# An antibody Fv against a carrier domain-containing protein

The target was a carrier domain-containing protein, or one domain of it: MTTALAGTAEFRTLLEEELGLYLEEEDLDRPLDDFPDWDSVLLLRLVTVVERVVGRRIPVADLLEVRTFRQMHQVVTEP

The starting Fv, with heavy (HC) and light (LC) chains each numbered sequentially, was: VH: QVQLVQSGAEVKKPGASVKVSCKAFGYTFTNFPIHWVRQAPGQGLEWVGWIRPYNGNTNYAQKFQGRVTMTRDTSISTAYMELSRLRSDDTAVYYCARLVMWKGFFDIWGQGTMVTVSS VL: DIQMTQSPSSVSASVGDRVTIACRASESIGFLLNWYQQRPGKAPQLLIYAASLLESGVPSRFSGSGSGTDFTLTINSLQPEDFATYYCQQVNFGLSTFGGGTKLEIK

The predicted pose of the binder on its target:
Amino acid sequence: MTTALAGTAEFRTLLEEELGLYLEEEDLDRPLDDFPDWDSVLLLRLVTVVERVVGRRIPVADLLEVRTFRQMHQVVTEP
Amino acid sequence: QVQLVQSGAEVKKPGASVKVSCKAFGYTFTNFPIHWVRQAPGQGLEWVGWIRPYNGNTNYAQKFQGRVTMTRDTSISTAYMELSRLRSDDTAVYYCARLVMWKGFFDIWGQGTMVTVSS
Amino acid sequence: DIQMTQSPSSVSASVGDRVTIACRASESIGFLLNWYQQRPGKAPQLLIYAASLLESGVPSRFSGSGSGTDFTLTINSLQPEDFATYYCQQVNFGLSTFGGGTKLEIK
């Protein structure tokens, strides 16, 4: 089943279901440093899940430079 | 300036304990785990464990279970590593390092603390 | 536990040479592999993270590659300041583990 990631609601659902990260819409603009459970293992899982869902490679270098989950969503949804 | 500053060199006898401090400057101490890594003279890097300052949770390498205790005092932004029942092969430089959680690397290292265990 | 095997343990080379250092993980770690440089008497410094990404200020003569279990660090056109010991590292999957190190010496 392919999950559309076009909206932030779908992205938050992916984070909850695949990574166990529970974020409100307002949390998407907070600095990543505020989330002590967000780590590199979860980043690896995110990359794996998103590449499976969208069927293409995503730019890990760009993901590592984002400052918020909203920016992360923008990176993973760009063609 | 972001940095980690460690306590000074220690000389101990076998069977004693040592407690090394690591004080953080220039960043929010509670946001980043502190890892401890040691290096015996002429040898490689050996991971000892980590502490998460915001809640005090720890994880230790199996080799050190039962001998190491990691603590912190958030009011002075300081992490501690205590190693007990010292042996001569515990002689090493002990480093603290800050982990950037989502990037998975140590970006800032302390200067190191030499611990010498001699009979 | 994940073991990191690093080879060679030492290498002699000249300024201007190309050097390649290998690191192998006992199980797949994806791209979660870092390289550190340690000069004598100093703490280690991050060179490369996520297998291939250069830390800020690291010269472009350093490069990393690999994913899964097999990784390499390459130094093109060695400079005098590059003679140091190099460590690979994984930090995740419950523990942090370093490779045994590769000492790069002047020939």

Every structure and every change in binding was predicted, not measured.

## The light-chain loops and CDR-H3

Round 1 made LC G30F and LC F31I in CDR-L1. Gly30 grazed target Leu44, while Phe31 lay against target Leu44, Val47 and Val60. With these substitutions, predicted engagement was greatly impaired. No reliable bound structure emerged, but isoleucine may have covered that hydrophobic patch less well than a ring.

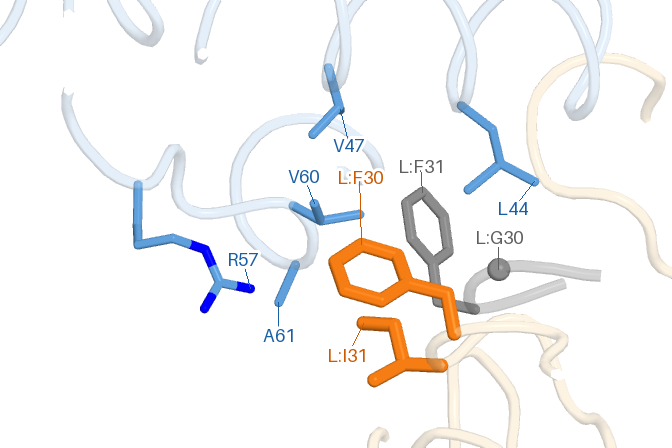
LC F31I and G30F near target Leu44, Val47 and Val60, with old side chains gray, new ones orange and target residues blue. Dashes in these pictures mark polar contacts in a single prediction; the text goes by what most predictions agree on, which may be fewer bonds.

Round 2 paired HC W102Y in CDR-H3 with LC L53A in CDR-L2. Trp102 rested on target Asp33 and Trp38, and Leu53 on target Ala61. The pair was likely a major setback. The binder could not be placed with confidence, perhaps because both smaller side chains offered less surface to bury.

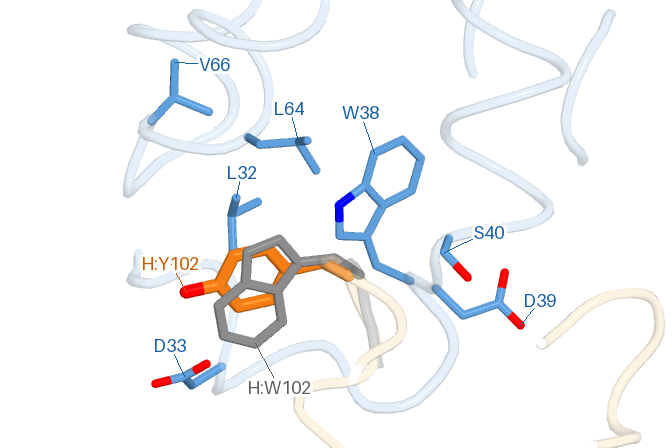
HC W102Y near target Asp33 and Trp38.

Round 3 introduced HC G104F and LC G30I, replacing glycines that brushed target Ser40 and Leu44, respectively. What they produced was much weaker predicted binding. The new contacts were uncertain, though CDR-H3 may have needed glycine's small size or backbone freedom.

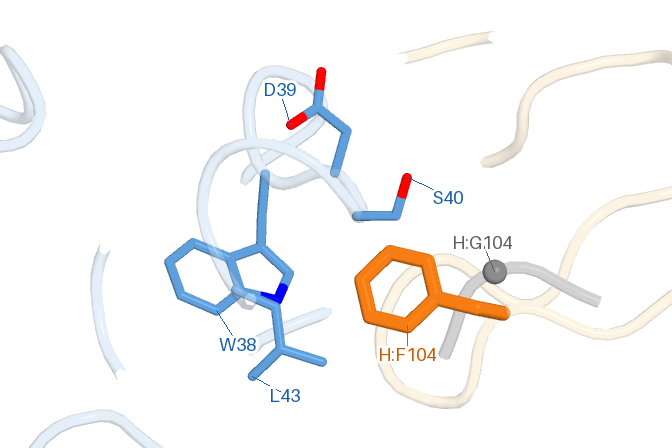
HC G104F near target Asp39, Ser40 and Leu43.

Round 4 made LC L53S, at the contact with target Ala61, and LC F93G, at a CDR-L3 ring that skimmed target Val41. Once the binder took these on, its modelled engagement was impaired. Ser53 only grazed target Ala61 and Leu64, and Gly93 hardly reached target Val41, suggesting a cost in lost nonpolar surface.

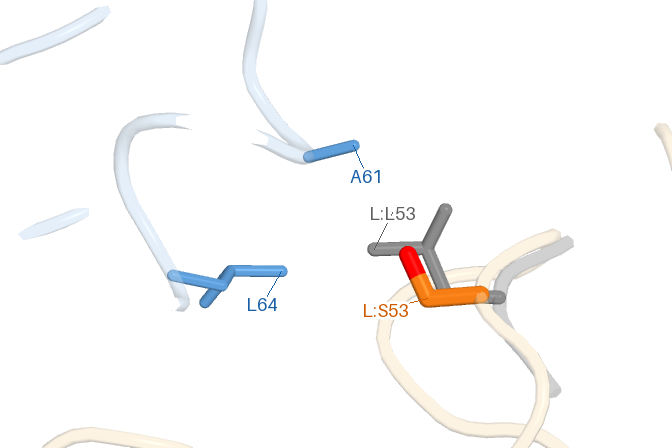
LC L53S beside target Ala61 and Leu64.

Round 5 combined HC F32I in CDR-H1 with LC L32V. HC Phe32 lightly touched target Asp33, and LC Leu32 sat against target Ser40 and Leu44. This was likely a large step backward. No dependable complex was found; possibly valine was too short to reach the target helix.

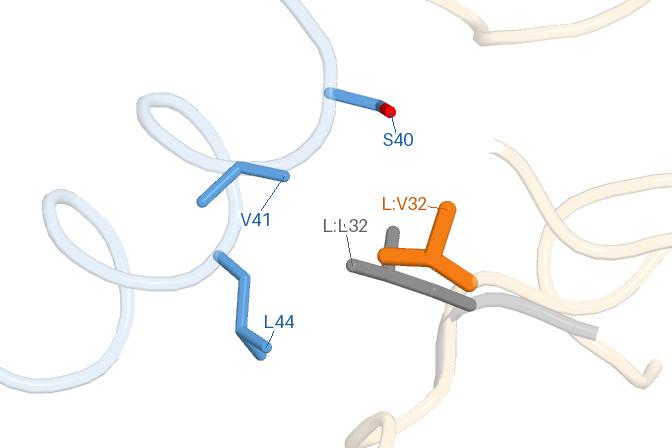
LC L32V near target Ser40, Val41 and Leu44.

Round 6 joined HC W102Y, facing target Asp33 and Trp38, with LC F31I, facing target Leu44, Val47 and Val60. The result was far weaker computed binding, so the starting design remained the running best. The binder's placement was unclear. Either original ring may have mattered, as neither was changed alone.

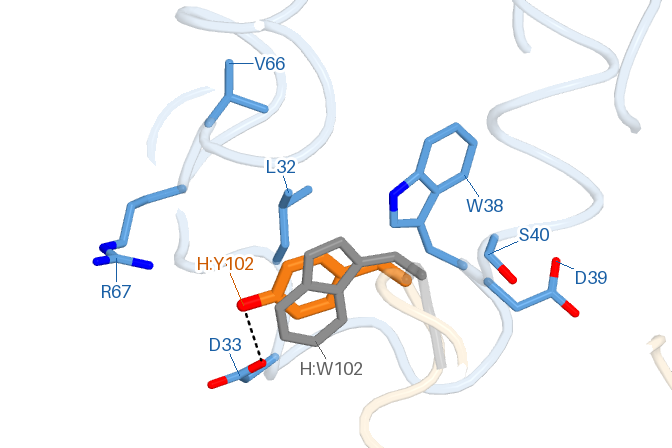
HC W102Y among target Leu32, Asp33 and Trp38.

## The contacts around target Ser40

Round 7 made HC M101N and LC L32F. HC Met101 lay against target Asp39 and shared a backbone hydrogen bond with target Ser40, while LC Leu32 contacted target Ser40 and Leu44. With this pair, predicted engagement was greatly enhanced, and both substitutions entered the running best.

Asn101 kept methionine's contacts and added hydrogen bonds to the backbone of target Pro36 and Trp38. LC Phe32 still covered target Ser40 and Leu44. Elsewhere, HC Asn31 gained a hydrogen bond to the backbone of target Asp33 and contact with Asp34, HC Tyr54 bonded to target Asp37, and LC Phe31 lost target Val47. A short amide plausibly suited the target loop's exposed backbone, and a ring may have filled more space against the helix, but their contributions could not be separated.

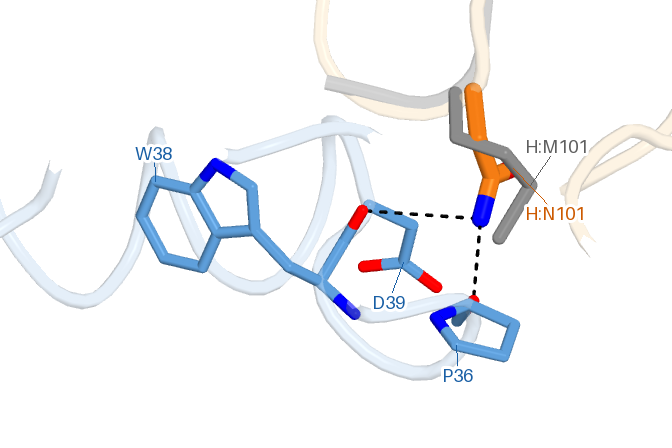
HC M101N beside target Pro36, Trp38 and Asp39.

Round 8 tried HC K103M with the reversion LC F32L. Lys103 leaned on target Leu64 and hydrogen-bonded to its backbone, while LC Phe32 met target Ser40 and Leu44. The pair was likely a severe setback. No trustworthy arrangement emerged. Methionine's side chain could not donate a hydrogen bond, which may have compounded the loss of the ring.

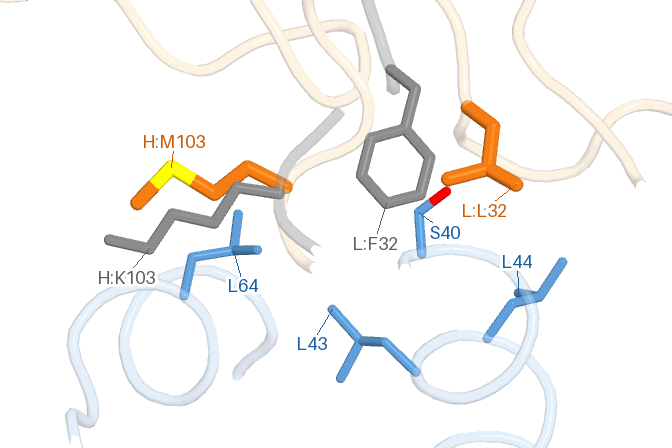
LC F32L and HC K103M near target Ser40, Leu44 and Leu64.

Round 9 made HC F32V, at a ring now resting on target Asp33, and LC F32W, opposite target Ser40 and Leu44. What followed was much weaker predicted binding. The contacts could not be assigned, but valine may have left a gap, or tryptophan may have crowded the helix.

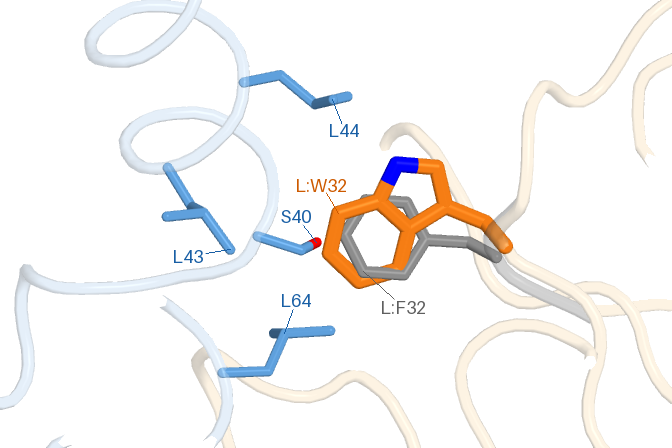
LC F32W near target Ser40, Leu43 and Leu44.

## The heavy-chain loops around target Pro36

Round 10 introduced HC N31V and LC F93Y. Asn31 hydrogen-bonded to the backbone of target Asp33 and touched Asp34, while Phe93 now sat against target Val41. With these substitutions, expected engagement was badly impaired. Tyr93 kept its contact, but Val31 merely rested on target Asp33, and HC Trp102 lost a contact with target Leu63. Removing the amide from this acidic edge seemed the likelier cause.

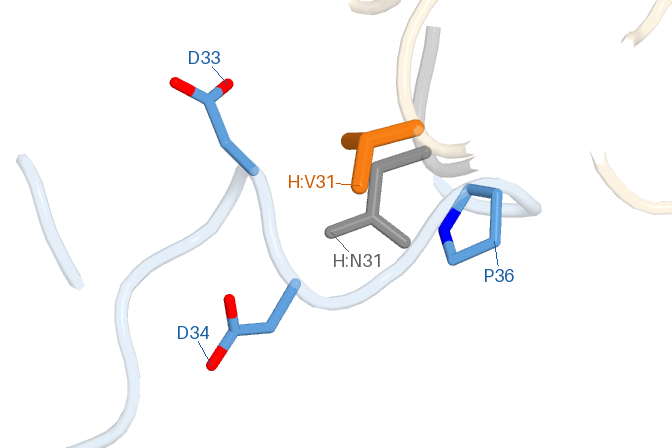
HC N31V beside target Asp33, Asp34 and Pro36.

Round 11 paired HC N101K with HC F105I. Asn101 bonded to the target backbone at Pro36, Trp38 and Ser40, whereas Phe105 had no lasting target contact. This was likely a major loss. No convincing complex formed. Lysine may have been too long despite the nearby acidic residues, or Phe105 may have supported the loop.

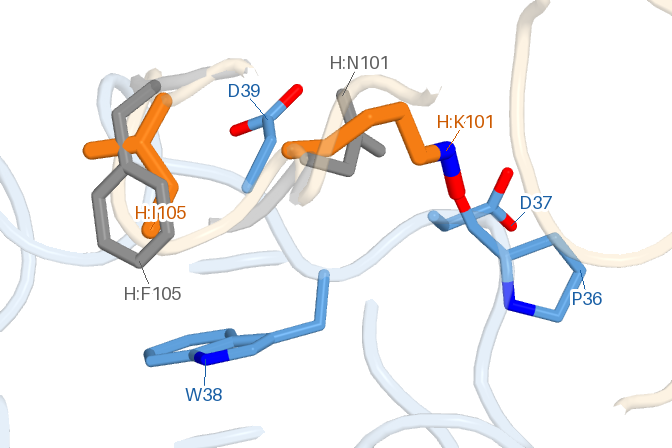
HC N101K and F105I with target Pro36, Trp38 and Asp39.

Round 12 made HC N31R, opposite target Asp33 and Asp34, and HC R52F, at a CDR-H2 arginine that hydrogen-bonded to the backbone of target Pro36. They produced weaker modelled binding. Arg31 formed a salt bridge with target Asp34 but lacked the backbone bond to Asp33, and Phe52 lay on target Pro36. Also lost were the bonds from HC Tyr54 to target Asp37 and HC Asn101 to target Trp38, and HC Trp102's contact with target Leu63. An exposed charge pair may have been a poor exchange for Asn31's backbone bond.

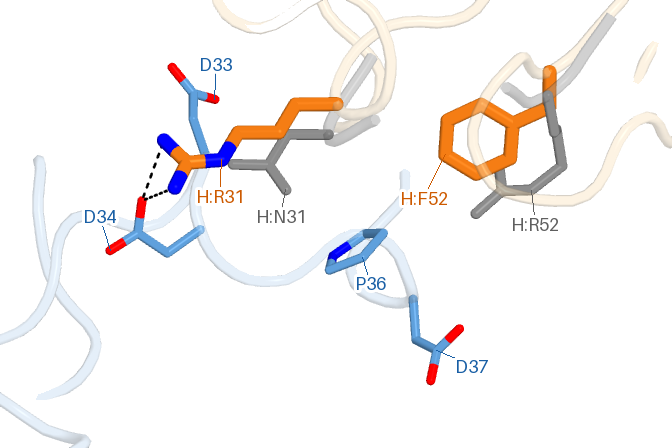
HC N31R and R52F near target Asp33, Asp34 and Pro36.

Round 13 combined HC N101R with HC W102Y. Asn101 held the target loop's backbone, while Trp102 nestled among target Leu32, Trp38, Asp39, Leu43, Leu63 and Leu64 and hydrogen-bonded to Asp33. With both changes, predicted engagement was severely impaired. The geometry was unresolved, but arginine probably fitted poorly, and tyrosine may have underfilled the pocket.

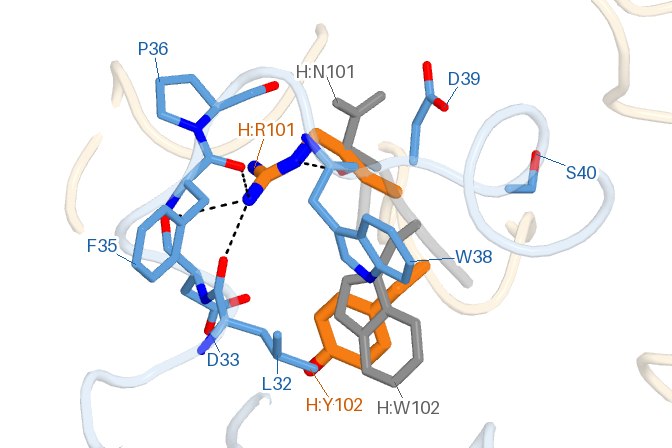
HC W102Y and N101R near target Asp33, Pro36 and Trp38.

Round 14 made HC R52K and HC Y54W. Arg52 bonded to the backbone of target Pro36, while Tyr54 rested on that proline and bonded to target Asp37. The pair was likely a wash and was not kept. Lys52 made no stable contact, and Trp54 retained only the proline packing. HC Asn31 lost its contact with target Asp34, and HC Asn101 its bond to target Trp38. Those interactions apparently mattered little, unless the larger ring compensated.

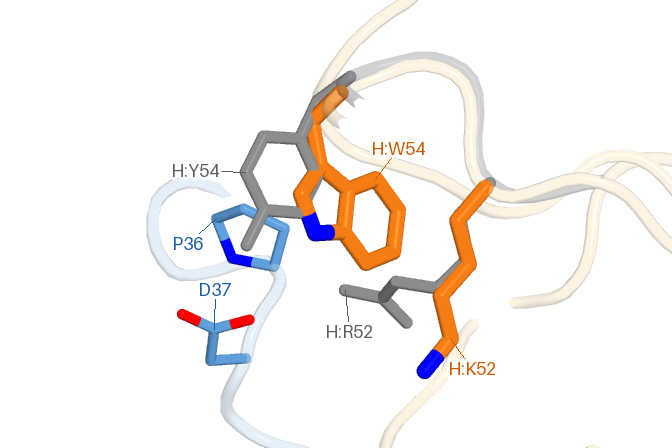
HC Y54W and R52K beside target Pro36 and Asp37.

Round 15 tried HC N101G, at the amide bonded to the target loop, with LC L53D, at the leucine against target Ala61 and Leu64. What they yielded was far weaker computed binding. No reliable placement was found. Glycine offered no side-chain bonds and aspartate put charge against a nonpolar patch, so either could have been responsible.

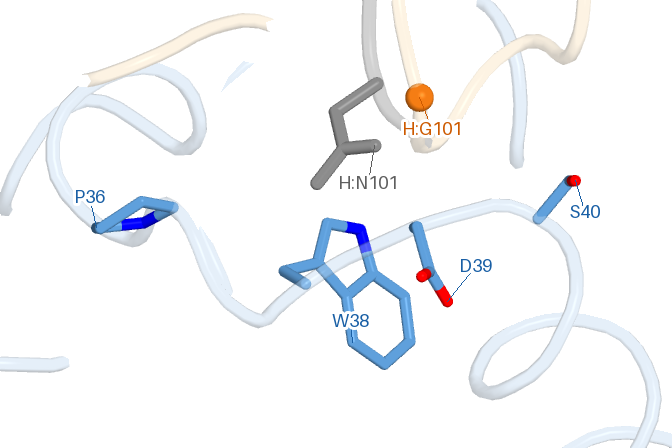
HC N101G near target Pro36, Trp38 and Ser40.

Round 16 introduced HC N101P and HC W102L, replacing the residues that held the target loop and filled the adjoining pocket. With these substitutions, expected engagement was greatly impaired. The contacts remained uncertain, but proline lacked a backbone NH and may have distorted CDR-H3, while leucine lacked the indole's breadth and hydrogen-bond donor.

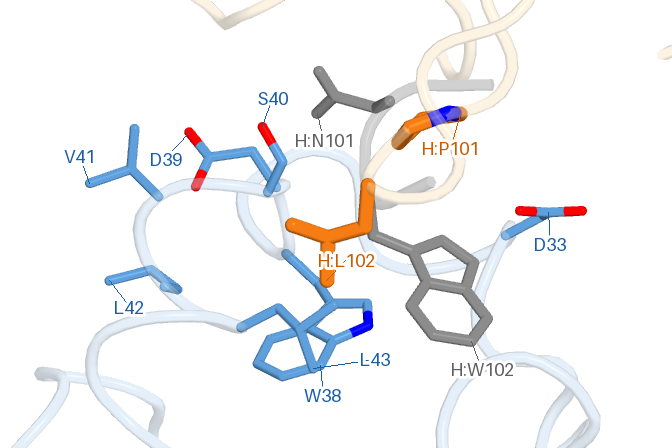
HC W102L and N101P, laid onto the earlier design's pose, near target Asp33, Trp38 and Ser40.

Round 17 paired HC R52Y with LC G30F. Arg52 bonded to the backbone of target Pro36, and Gly30 had no consistent target contact. The pair was likely an improvement and joined the running best. Tyr52 lay against target Pro36, and Phe30 reached target Leu44. HC Asn31 traded packing on target Asp34 for a hydrogen bond, while the bonds from HC Tyr54 to target Asp37 and HC Asn101 to target Trp38 disappeared. Added aromatic packing plausibly outweighed those losses, though neither substitution was isolated. The result also suggested that LC F31I had been the main liability in round 1.

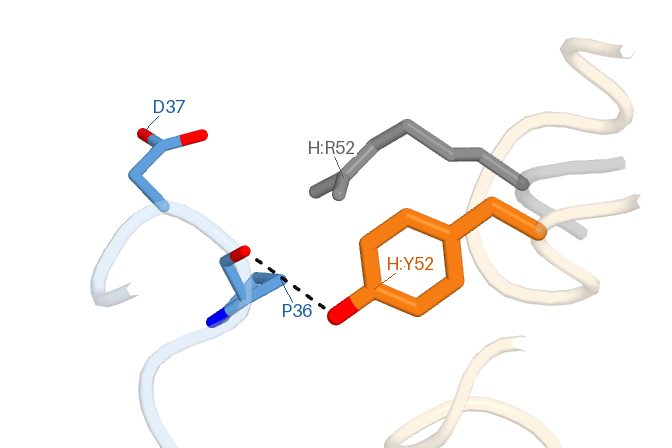
HC R52Y beside target Pro36 and Asp37.

## The whole interface

The best design overall carried HC R52Y, HC M101N, LC G30F and LC L32F: VH: QVQLVQSGAEVKKPGASVKVSCKAFGYTFTNFPIHWVRQAPGQGLEWVGWIYPYNGNTNYAQKFQGRVTMTRDTSISTAYMELSRLRSDDTAVYYCARLVNWKGFFDIWGQGTMVTVSS VL: DIQMTQSPSSVSASVGDRVTIACRASESIFFFLNWYQQRPGKAPQLLIYAASLLESGVPSRFSGSGSGTDFTLTINSLQPEDFATYYCQQVNFGLSTFGGGTKLEIK

It was predicted to bind far better than the starting design, with moderate confidence in the modelled interface.

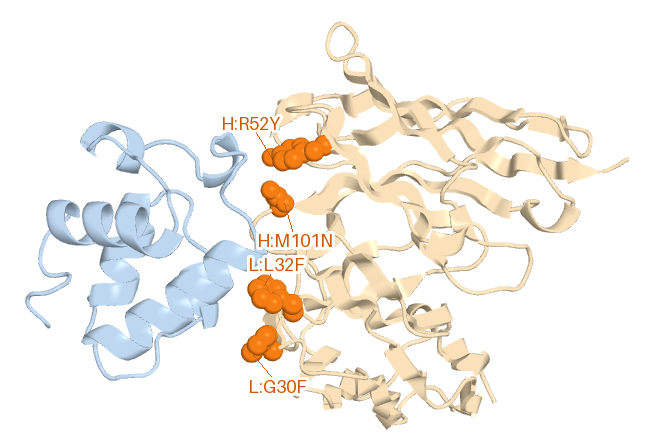
The final complex, with the target pale blue, the binder pale orange and the substituted side chains as orange spheres.

Because substitutions came in pairs, preferences at single positions remained inferences. The predictions favored a CDR-H3 with a short amide at HC 101 for the target's loop backbone, tryptophan at HC 102 for the pocket beside target Trp38, and lysine at HC 103 against target Leu64. Around that core, they favored asparagine at HC 31 for the acidic edge, aromatic rings at HC 52 and 54 over target Pro36, phenylalanines at LC 30 to 32 across target Leu44 and Val60, and leucine at LC 53 against target Ala61.

They disfavored designs that shrank the hydrophobic contacts, made LC 53 polar, replaced HC Asn31, or placed a long cation, glycine or proline at HC 101. Extra bulk also had limits, since designs with tryptophan at LC 32 or phenylalanine at HC 104 were predicted to bind much more weakly.